# Exploring a nanobody interface with CutA

CutA, the divalent-cation tolerance protein, is a small bacterial protein. The site considered here combines helix surfaces, an exposed tryptophan and a loop containing proline, tyrosine and aspartate. The binder is a 118-residue nanobody.

Target sequence: MSVNVILCTVPKYEVARNIALALVENNIAACVNIVPSVTSVYRWEGKTETDQECQLLIKTTAEKVEQAYLLVKSQHPYDVPEWLVIPNVDGSPEYLRWIQNQTRQTKDGPRKLIK

Starting nanobody: QVQLVESGGGLVQPGGSLRLSCAASGFTFSKRGMNWYRQVPGQGLEWVTSINTDGRTSYADSVKGRFTVSRDNPKSTVSLQMNSLKPEDTGVYYCMAKGYIPGTGYHWGQGTQVTVSS

Computed backbone of the complex, before any changes:
């Protein structure tokens, strides 16, 4: 399954942390990076605005993207959060395989303790 | 001015129930999704539940089956029924009114304390 990286900003760190934990603990993402301080610059209602936010980098598979979106949307402070999907991400075979394994619990593969 | 005021917290023994309420004013309540969060002692803020504008709900796994969120749009209130309470549910519970997109604002209440202890 192809590996995707998803960009999602969250305006409050503790909410970002909760989202990241939920994604990983439910095997929806293998890893979520939280970049704790990004400056967002944008125009809104005719004015240039500057906000401090957190940036999530969600590492998952294409199969899990919709499930990740629904979880994030439910917990996110905005109904239309930033959600940008970078598809078909290449990388080292071992790291890509790890992402695929973490986001899919297989009954047919080797049995290991879940962390 | 936007206000969200939580109430209904208190001390309860394990296995007990509480009903929290969040009264909203200063915005069009029916057009906002609403969340409940809790601040657990020694831990960060934790999402508990959401209810969208058309009544669809979502719950954290830790509370699913025990907690029920509801909204009353004519009264501009959201409620959280908490049953089978556990010591792990102890914390300050906040309601939040969601914004639509960045720049439209989102709002937190002041919180209400829930303590589950024998």
């Amino acid at each position: 399954m192809s590996v995707n990286v998803i960009l999602c900003t969250v305006p409050k760190y503790e909410v970002a942390r909760n989202i990241a934990l939920a994604l990983v603990e439910n095997n929806i993402a293998a890893c979520v990076n939280i970049v704790p301080s990004v400056t967002s610059v944008y125009r809104w209602e005719g004015k240039t605005e500057t906000d401090q936010e957190c940036q999530l980098l969600i590492k998952t598979t294409a199969e899990k993207v919709e499930q990740a979106y629904l979880l994030v949307k439910s917990q996110h402070p905005y109904d239309v959060p930033e959600w940008l999907v970078i598809p078909n991400v290449d990388g080292s075979p071992e790291y890509l395989r790890w992402i695929q394994n973490q986001t899919r619990q297989t009954k047919d593969g080797p049995r290991k303790l879940i962390k | 001015q936007v206000q969200l005021v939580e109430s209904g917290g208190g001390l309860v023994q394990p296995g007990g129930s509480l009903r929290l309420s969040c009264a909203a004013s200063g915005f069009t309540f029916s057009k906002r999704g609403m969340n409940w969060y809790r601040q657990v002692p020694g831990q960060g803020l934790e999402w508990v539940t959401s209810i969208n504008t058309d009544g669809r709900t979502s719950y954290a796994d830790s509370v699913k089956g025990r907690f029920t969120v509801s909204r009353d749009n004519p009264k501009s209130t959201v409620s959280l029924q908490m049953n089978s309470l556990k010591p792990e549910d102890t914390g300050v519970y906040y309601c939040m009114a969601k914004g639509y997109i960045p720049g439209t604002g989102y709002h937190w209440g002041q919180g209400t304390q829930v303590t589950v202890s024998s």

Numbering runs sequentially along each chain, without an antibody numbering scheme. All structures and binding outcomes here are computed, not measured.

At the start, the nanobody's CDR3 loop lies along target residues Pro77 to Val80 and against Trp44, while CDR1, CDR2 and the framework meet the helices. Every substitution is in the nanobody, and each candidate is compared with the parent, the best design so far.

## Ser58Arg/Tyr100Val/Tyr106Ile

Problem: What does a CDR2 arginine do alongside two aliphatic replacements for CDR3 tyrosines?

Solution: Predicted binding is reduced. In the parent, Tyr100 rests on target Val80, Tyr106 covers target Pro11, Pro77 and Tyr78, and Ser58 grazes target Ser74. Branched side chains may replace the rings poorly, but the candidate has no reliable pose to confirm this.

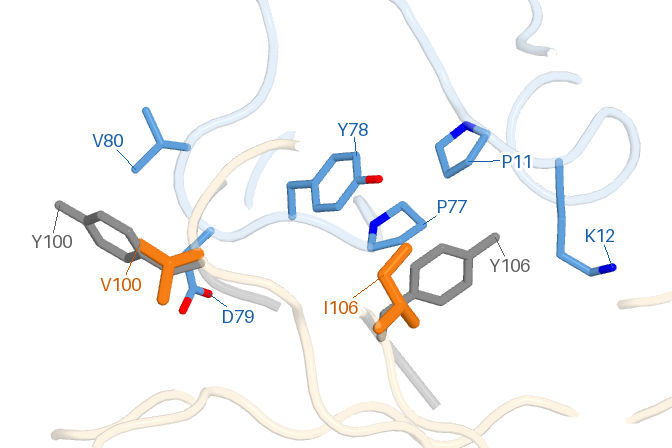
Tyr106Ile and Tyr100Val near Pro11, Pro77, Tyr78 and Val80, with old side chains gray, new ones orange and target residues blue. Throughout, dashed lines are the polar contacts of just the one model drawn; the discussion ignores those that don't recur across predictions.

## Tyr100Asp/Gly103Leu/Gly105Leu

Problem: How does CDR3 take an acid and two leucines?

Solution: The modelled interaction gets much weaker, with no dependable pose. Tyr100 makes backbone hydrogen bonds with target Asp79 and Val80, so an aspartate here could face charge repulsion. Leucines may also restrict the loop where Gly103's backbone bonds to target Trp44 and Gly105 brushes target Tyr78.

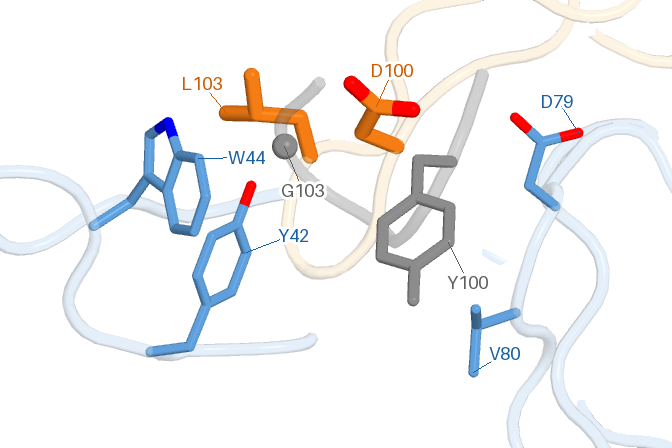
Gly103Leu and Tyr100Asp beside target Tyr42, Trp44, Asp79 and Val80.

## Ser58Thr/Gly99Tyr

Problem: What follows from a CDR2 threonine and a ring at position 99?

Solution: Predicted binding falls sharply. Gly99 pairs its backbone with those of target Pro77 and Asp79, an approach that may leave little room for a side chain. That seems a likelier cause than the peripheral Ser58 change, though the new pose is uncertain.

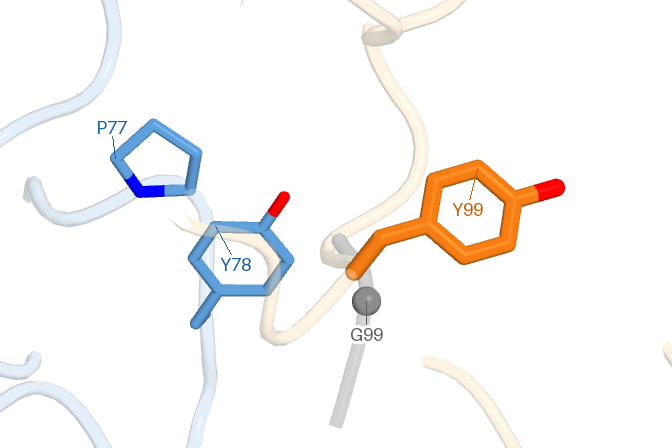
Gly99Tyr overlaid on the parent's pose, near target Pro77 and Tyr78.

## Lys98Trp/Gly103Ile/Thr104Ile

Problem: What happens when CDR3 becomes more hydrophobic?

Solution: This candidate is far less likely to bind, by the model. Lys98 forms a salt bridge with target Asp79 and hydrogen bonds to the backbone of target Lys73 and His76. Tryptophan cannot supply that charged tip, and the isoleucines may disturb contact with target Trp44. No clear pose emerges.

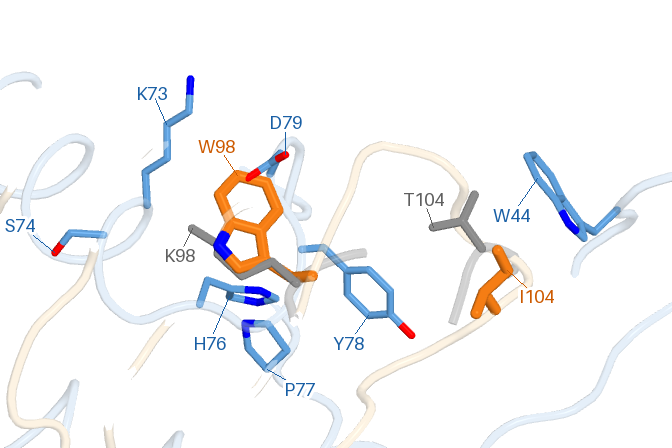
Lys98Trp and Thr104Ile on the parent's pose, with target Trp44, Lys73, His76 and Asp79.

## Ser50Ala/Gly99Met

Problem: How do alanine in CDR2 and methionine in CDR3 fare?

Solution: The pair is predicted to diminish binding greatly. Alanine lacks the hydroxyl with which Ser50 bonds to the backbone of target Ser74. Methionine is flexible but may still crowd position 99. Without a settled pose, either could be responsible.

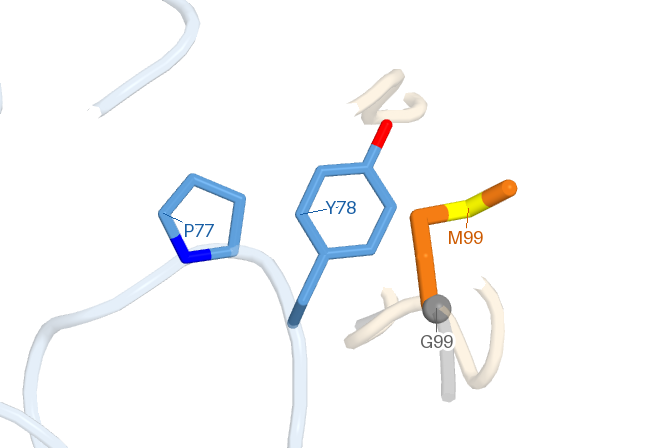
Gly99Met placed on the parent's pose by target Pro77 and Tyr78.

## Tyr100Thr/Gly103Pro/Thr104Gly

Problem: What if a threonine, a proline and a glycine reshape CDR3?

Solution: Modelled binding weakens, and the placement becomes uncertain. Proline restricts the backbone that bonds to target Trp44, while glycine removes the side chain Thr104 lays against that ring. Threonine at 100 offers target Val80 less surface.

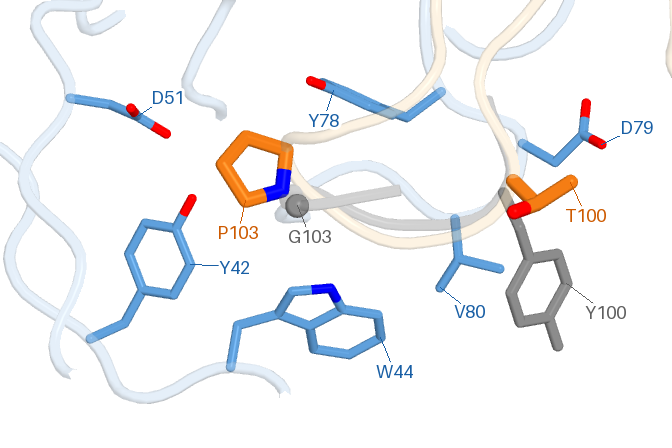
Gly103Pro and Tyr100Thr superimposed on the parent's pose, near target Trp44, Asp79 and Val80.

## Ser50Ile/Tyr106Asn

Problem: What comes of making position 50 nonpolar and position 106 a small amide?

Solution: Predicted binding is strongly reduced. Isoleucine cannot reproduce Ser50's hydrogen bond, and asparagine lacks the broad face Tyr106 presents to the target prolines. Both are plausible costs, although no pose is reliable enough to inspect.

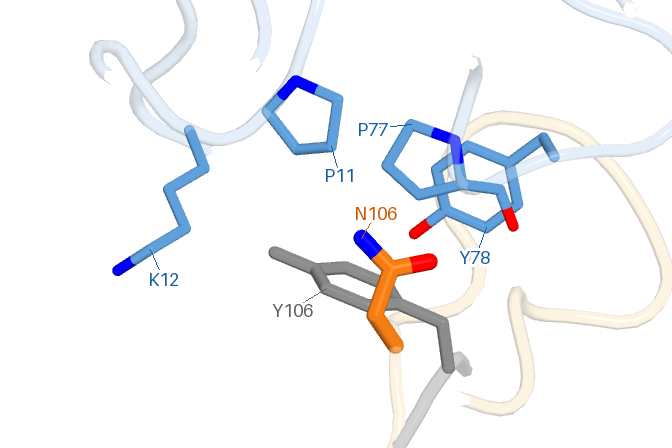
Tyr106Asn laid onto the parent's pose beside target Pro11, Pro77 and Tyr78.

## Lys98Asp/Tyr106Trp

Problem: How does a charge reversal combine with a larger ring?

Solution: The computed interaction is much weaker, and the pose is unresolved. Replacing Lys98 with an acid probably turns attraction to target Asp79 into repulsion. That could mask whatever tryptophan does at 106.

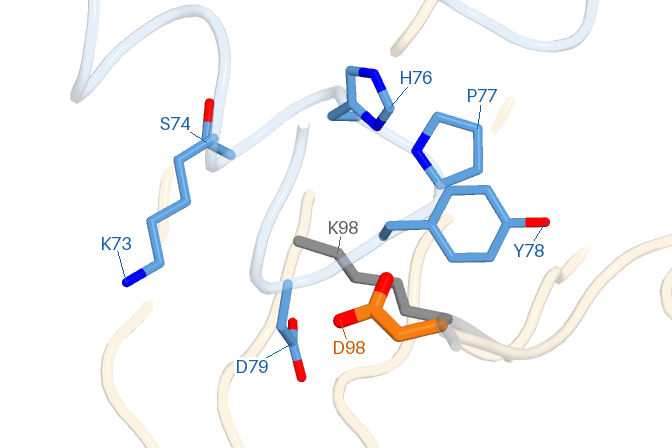
Lys98Asp on the parent's pose among target Lys73, His76, Pro77 and Asp79.

## Ser50Asn/Gly99Phe/Tyr100Ile

Problem: What do a CDR2 amide and adjacent hydrophobic CDR3 substitutions bring?

Solution: By the model, binding becomes far less likely. Phenylalanine and isoleucine alter the very stretch that pairs with the target backbone, and asparagine may be too long to copy Ser50's bond. With no firm pose, crowding remains an inference.

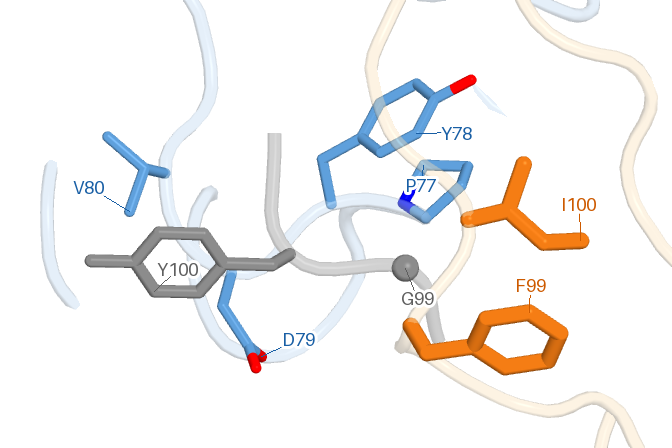
Tyr100Ile and Gly99Phe overlaid on the parent's pose along target Pro77 to Val80.

## Thr104Ser/Gly105Thr/Tyr106His

Problem: How does the end of CDR3 respond to three polar substitutions?

Solution: Predicted binding is essentially unchanged, so the parent stays. Ser104 still lies against target Trp44, and His106 keeps the contacts with target Pro11, Pro77 and Tyr78, suggesting that a smaller flat ring can serve. Thr105 makes no consistent contact, where glycine only skimmed the target.

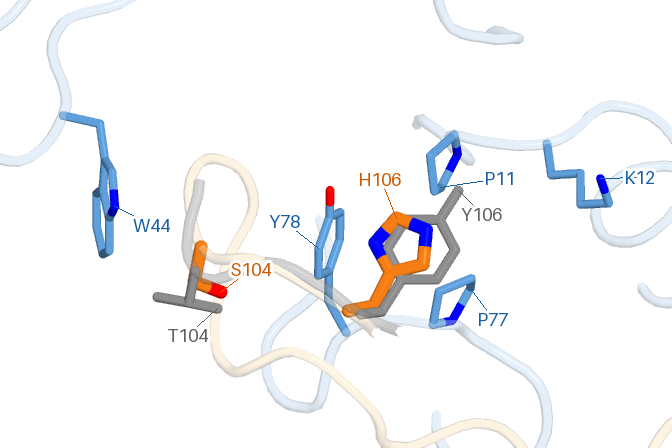
Tyr106His and Thr104Ser with target Pro11, Trp44, Pro77 and Tyr78.

## Ser50Thr/Gly103Val/Tyr106Leu

Problem: What is the effect of three branched side chains?

Solution: They are predicted to diminish binding, and leave the pose in doubt. Threonine keeps a hydroxyl at 50 but adds bulk, valine limits the backbone near target Trp44, and leucine removes the flat face at 106. Any of these could contribute.

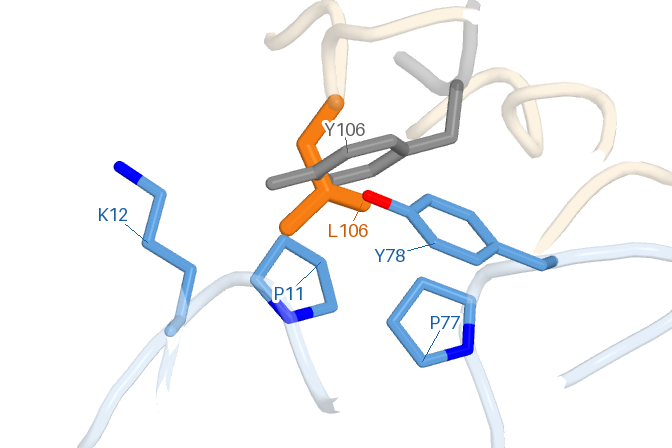
Tyr106Leu next to target Pro11, Lys12, Pro77 and Tyr78.

## Gly99Ser/Ile101Thr/Tyr106Phe

Problem: What if positions 99 and 101 gain hydroxyls while 106 loses one?

Solution: The modelled interaction gets weaker, without a trustworthy pose. Ile101 packs against target Trp44 and Val80, which should suit threonine less, and even serine may crowd position 99. Phenylalanine preserves the ring at 106, but its own effect is unknown.

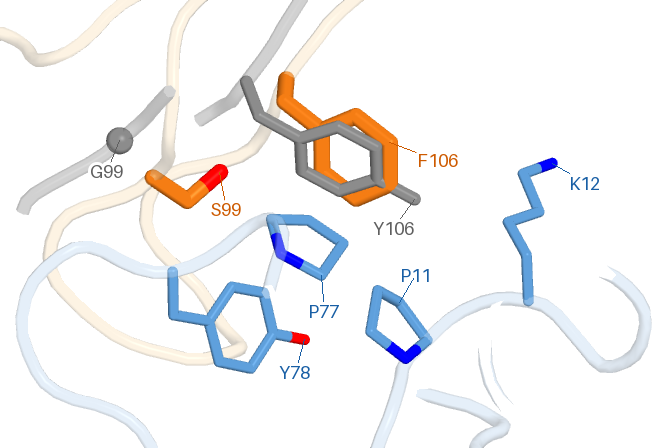
Tyr106Phe and Gly99Ser near target Pro11, Pro77 and Tyr78.

## Ser50Arg/Tyr100His/Gly105Thr

Problem: How does arginine at 50 fare with histidine and threonine in CDR3?

Solution: Predicted binding declines, and no stable placement is found. Gly105Thr was tolerated in another combination, so suspicion falls on the others. Arginine may be too large for Ser50's spot by target Ser74, and histidine may cover target Val80 less well.

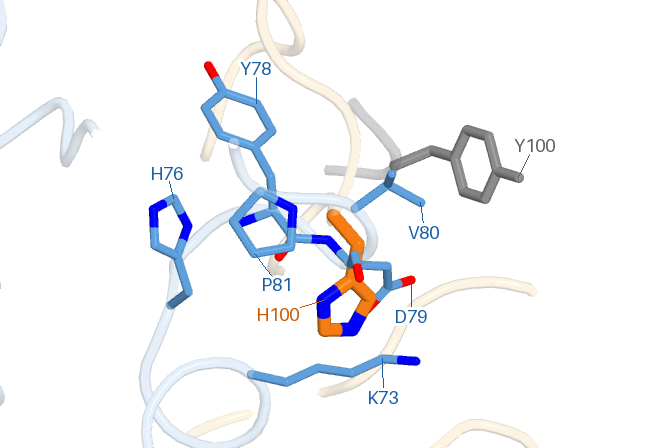
Tyr100His set on the parent's pose near target Tyr78, Asp79 and Val80.

## Ile101Thr/Thr104His/Tyr106His

Problem: What do a threonine and two histidines do to CDR3?

Solution: This candidate is less likely to bind, by the model, and its pose is unclear. His106 has already been accommodated once. The other substitutions both alter residues that touch target Trp44, so disturbed packing there is a reasonable guess.

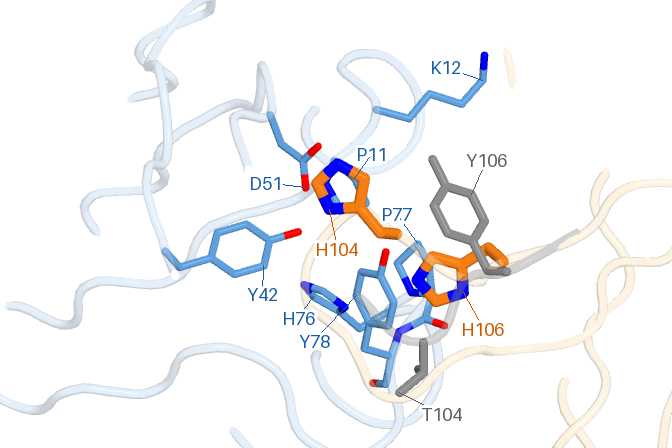
Thr104His and Tyr106His on the parent's pose, with target Pro11, Tyr42, Pro77 and Tyr78.

## Lys31Arg/Thr104Asp

Problem: What results from an arginine in CDR1 and an acid in CDR3?

Solution: Predicted binding is improved, and this candidate becomes the parent. Asp104 keeps threonine's contact with target Trp44, and its backbone gains a hydrogen bond to target Tyr78. Lys98 and Tyr100 now also pack against target Asp79, suggesting a more closely seated loop. Neither residue at 31 steadily touches the target, though Asp104's share of the gain is not isolated.

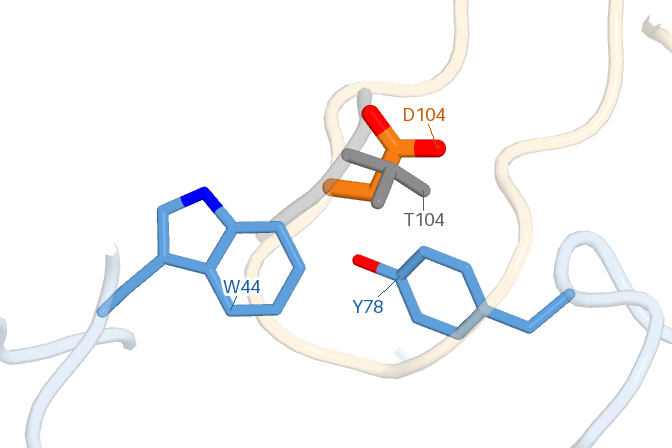
Thr104Asp beside target Trp44 and Tyr78.

## Pro102Gly/Asp104Ala

Problem: What happens when two CDR3 residues shrink?

Solution: Modelled binding drops steeply, with no convincing pose. Glycine removes the ring that Pro102 rests on target Tyr78 and offers nothing in exchange. Alanine trims the side chain against target Trp44 and may unsettle the loop.

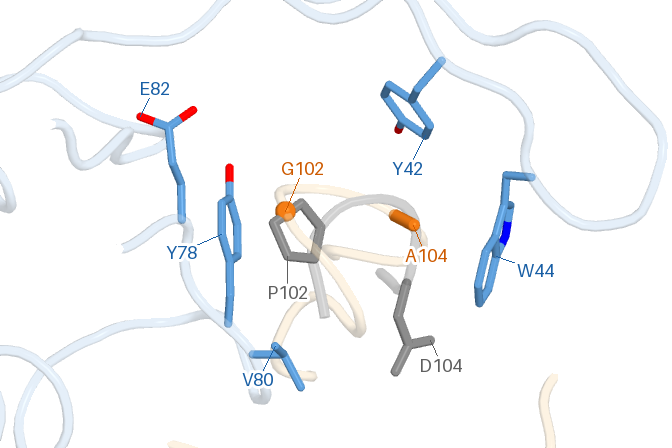
Pro102Gly and Asp104Ala near target Tyr42, Trp44 and Tyr78.

## Gly99Ile/Pro102Trp

Problem: How does CDR3 handle two bulky hydrophobic residues?

Solution: The predicted interaction gets far weaker. Isoleucine may obstruct Gly99's backbone pairing, consistent with every earlier replacement there. Tryptophan gives up proline's fit against target Tyr78, but lacking a credible pose, it cannot be judged separately.

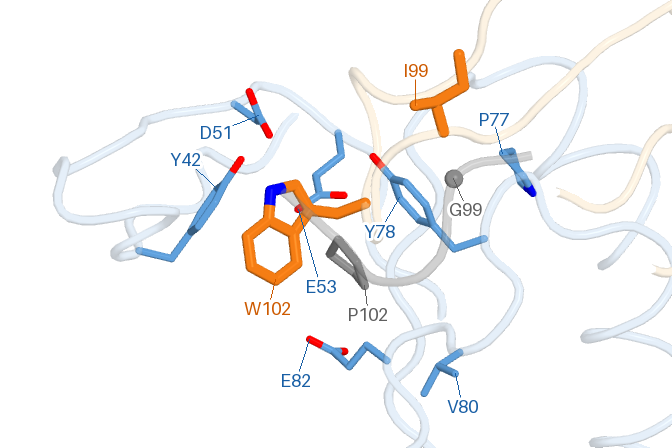
Pro102Trp and Gly99Ile laid onto the parent's pose near target Tyr42, Glu53, Pro77 and Tyr78.

## Pro102Ser/Gly103Pro/Asp104Gly

Problem: What if the proline moves one place along, flanked by small residues?

Solution: A large loss of binding is predicted, and the pose is undetermined. The substitutions shrink the side chains touching target Tyr78 and Trp44. Proline at 103 may also distort the backbone that bonds to that tryptophan.

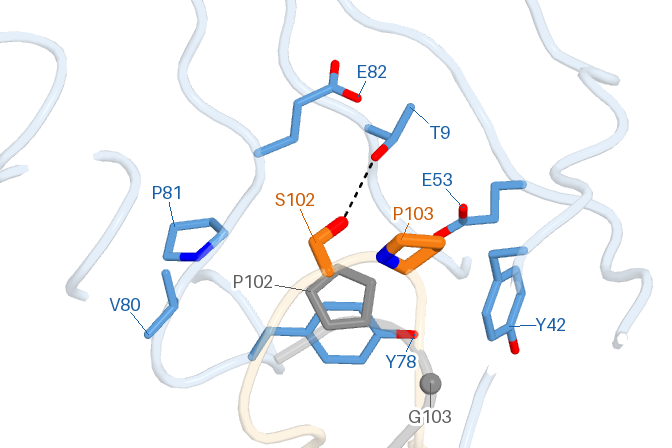
Pro102Ser and Gly103Pro with target Tyr42, Tyr78, Val80 and Glu82.

## Arg56Asp/Ser58Tyr/Pro102Arg

Problem: How do an acid and a ring in CDR2 combine with arginine in CDR3?

Solution: The set is predicted to boost binding greatly, and it becomes the parent. Where proline touched target Tyr78, Arg102 forms salt bridges with target Glu53 and Glu82, hydrogen bonds to target Thr9 and lies against target Tyr42. Its long, positive side chain suits this acidic patch.

Tyr58 packs against target Ser74, which serine only grazed, while position 56 has no steady contact before or after. Tyr100's packing on target Asp79 and Asp104's bond to target Tyr78 are lost. Arg102 probably drives the gain, but no candidate tests it alone.

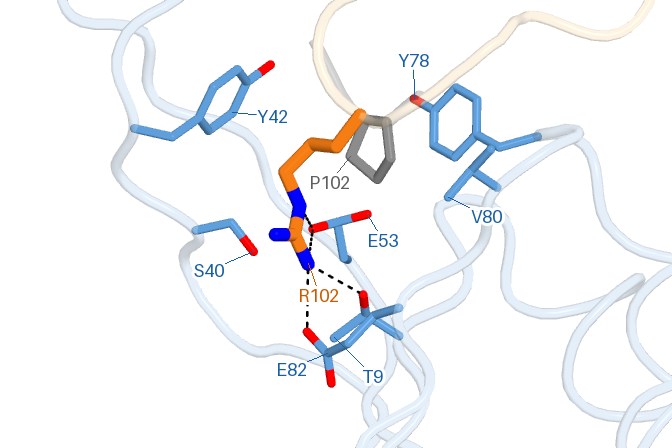
Pro102Arg among target Thr9, Tyr42, Glu53 and Glu82.

## The final design

The best design carries Lys31Arg/Arg56Asp/Ser58Tyr/Pro102Arg/Thr104Asp. Its predicted binding is far better than the starting nanobody's, and its interface is modelled with confidence.

Final nanobody: QVQLVESGGGLVQPGGSLRLSCAASGFTFSRRGMNWYRQVPGQGLEWVTSINTDGDTYYADSVKGRFTVSRDNPKSTVSLQMNSLKPEDTGVYYCMAKGYIRGDGYHWGQGTQVTVSS

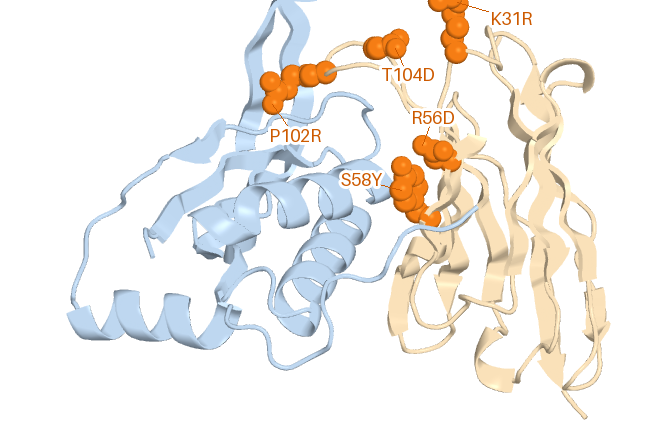
The final complex, with the target pale blue, the nanobody pale orange and side chains that differ from the start as orange spheres.

## What CutA wants from a binder

The predictions favor a CDR3 that pairs its backbone with the target's Pro77 to Val80 loop, using Gly99 and Tyr100. Positive charges flank this stretch: Lys98 meets target Asp79, and Arg102 reaches target Glu53 and Glu82. Around target Trp44, they favor hydrophobic Ile101, glycine at 103 and a compact polar residue at 104, with aspartate in the best design. Position 106 appears to suit a flat ring, tyrosine or histidine, against the target prolines.

On the helices, Ser50 and Asn35 bond to the backbone of target Ser74, with Tyr58 packing alongside. Framework residues Tyr37, Leu45, Trp47 and Trp108 supply further packing, though they were never varied.

The predictions argue against adding side chains at 99 or 103, losing the charge at 98, replacing Ser50 or Tyr100, or making Ile101 polar. Because every candidate combines substitutions, these preferences are inferences from patterns, and actual binding remains untested.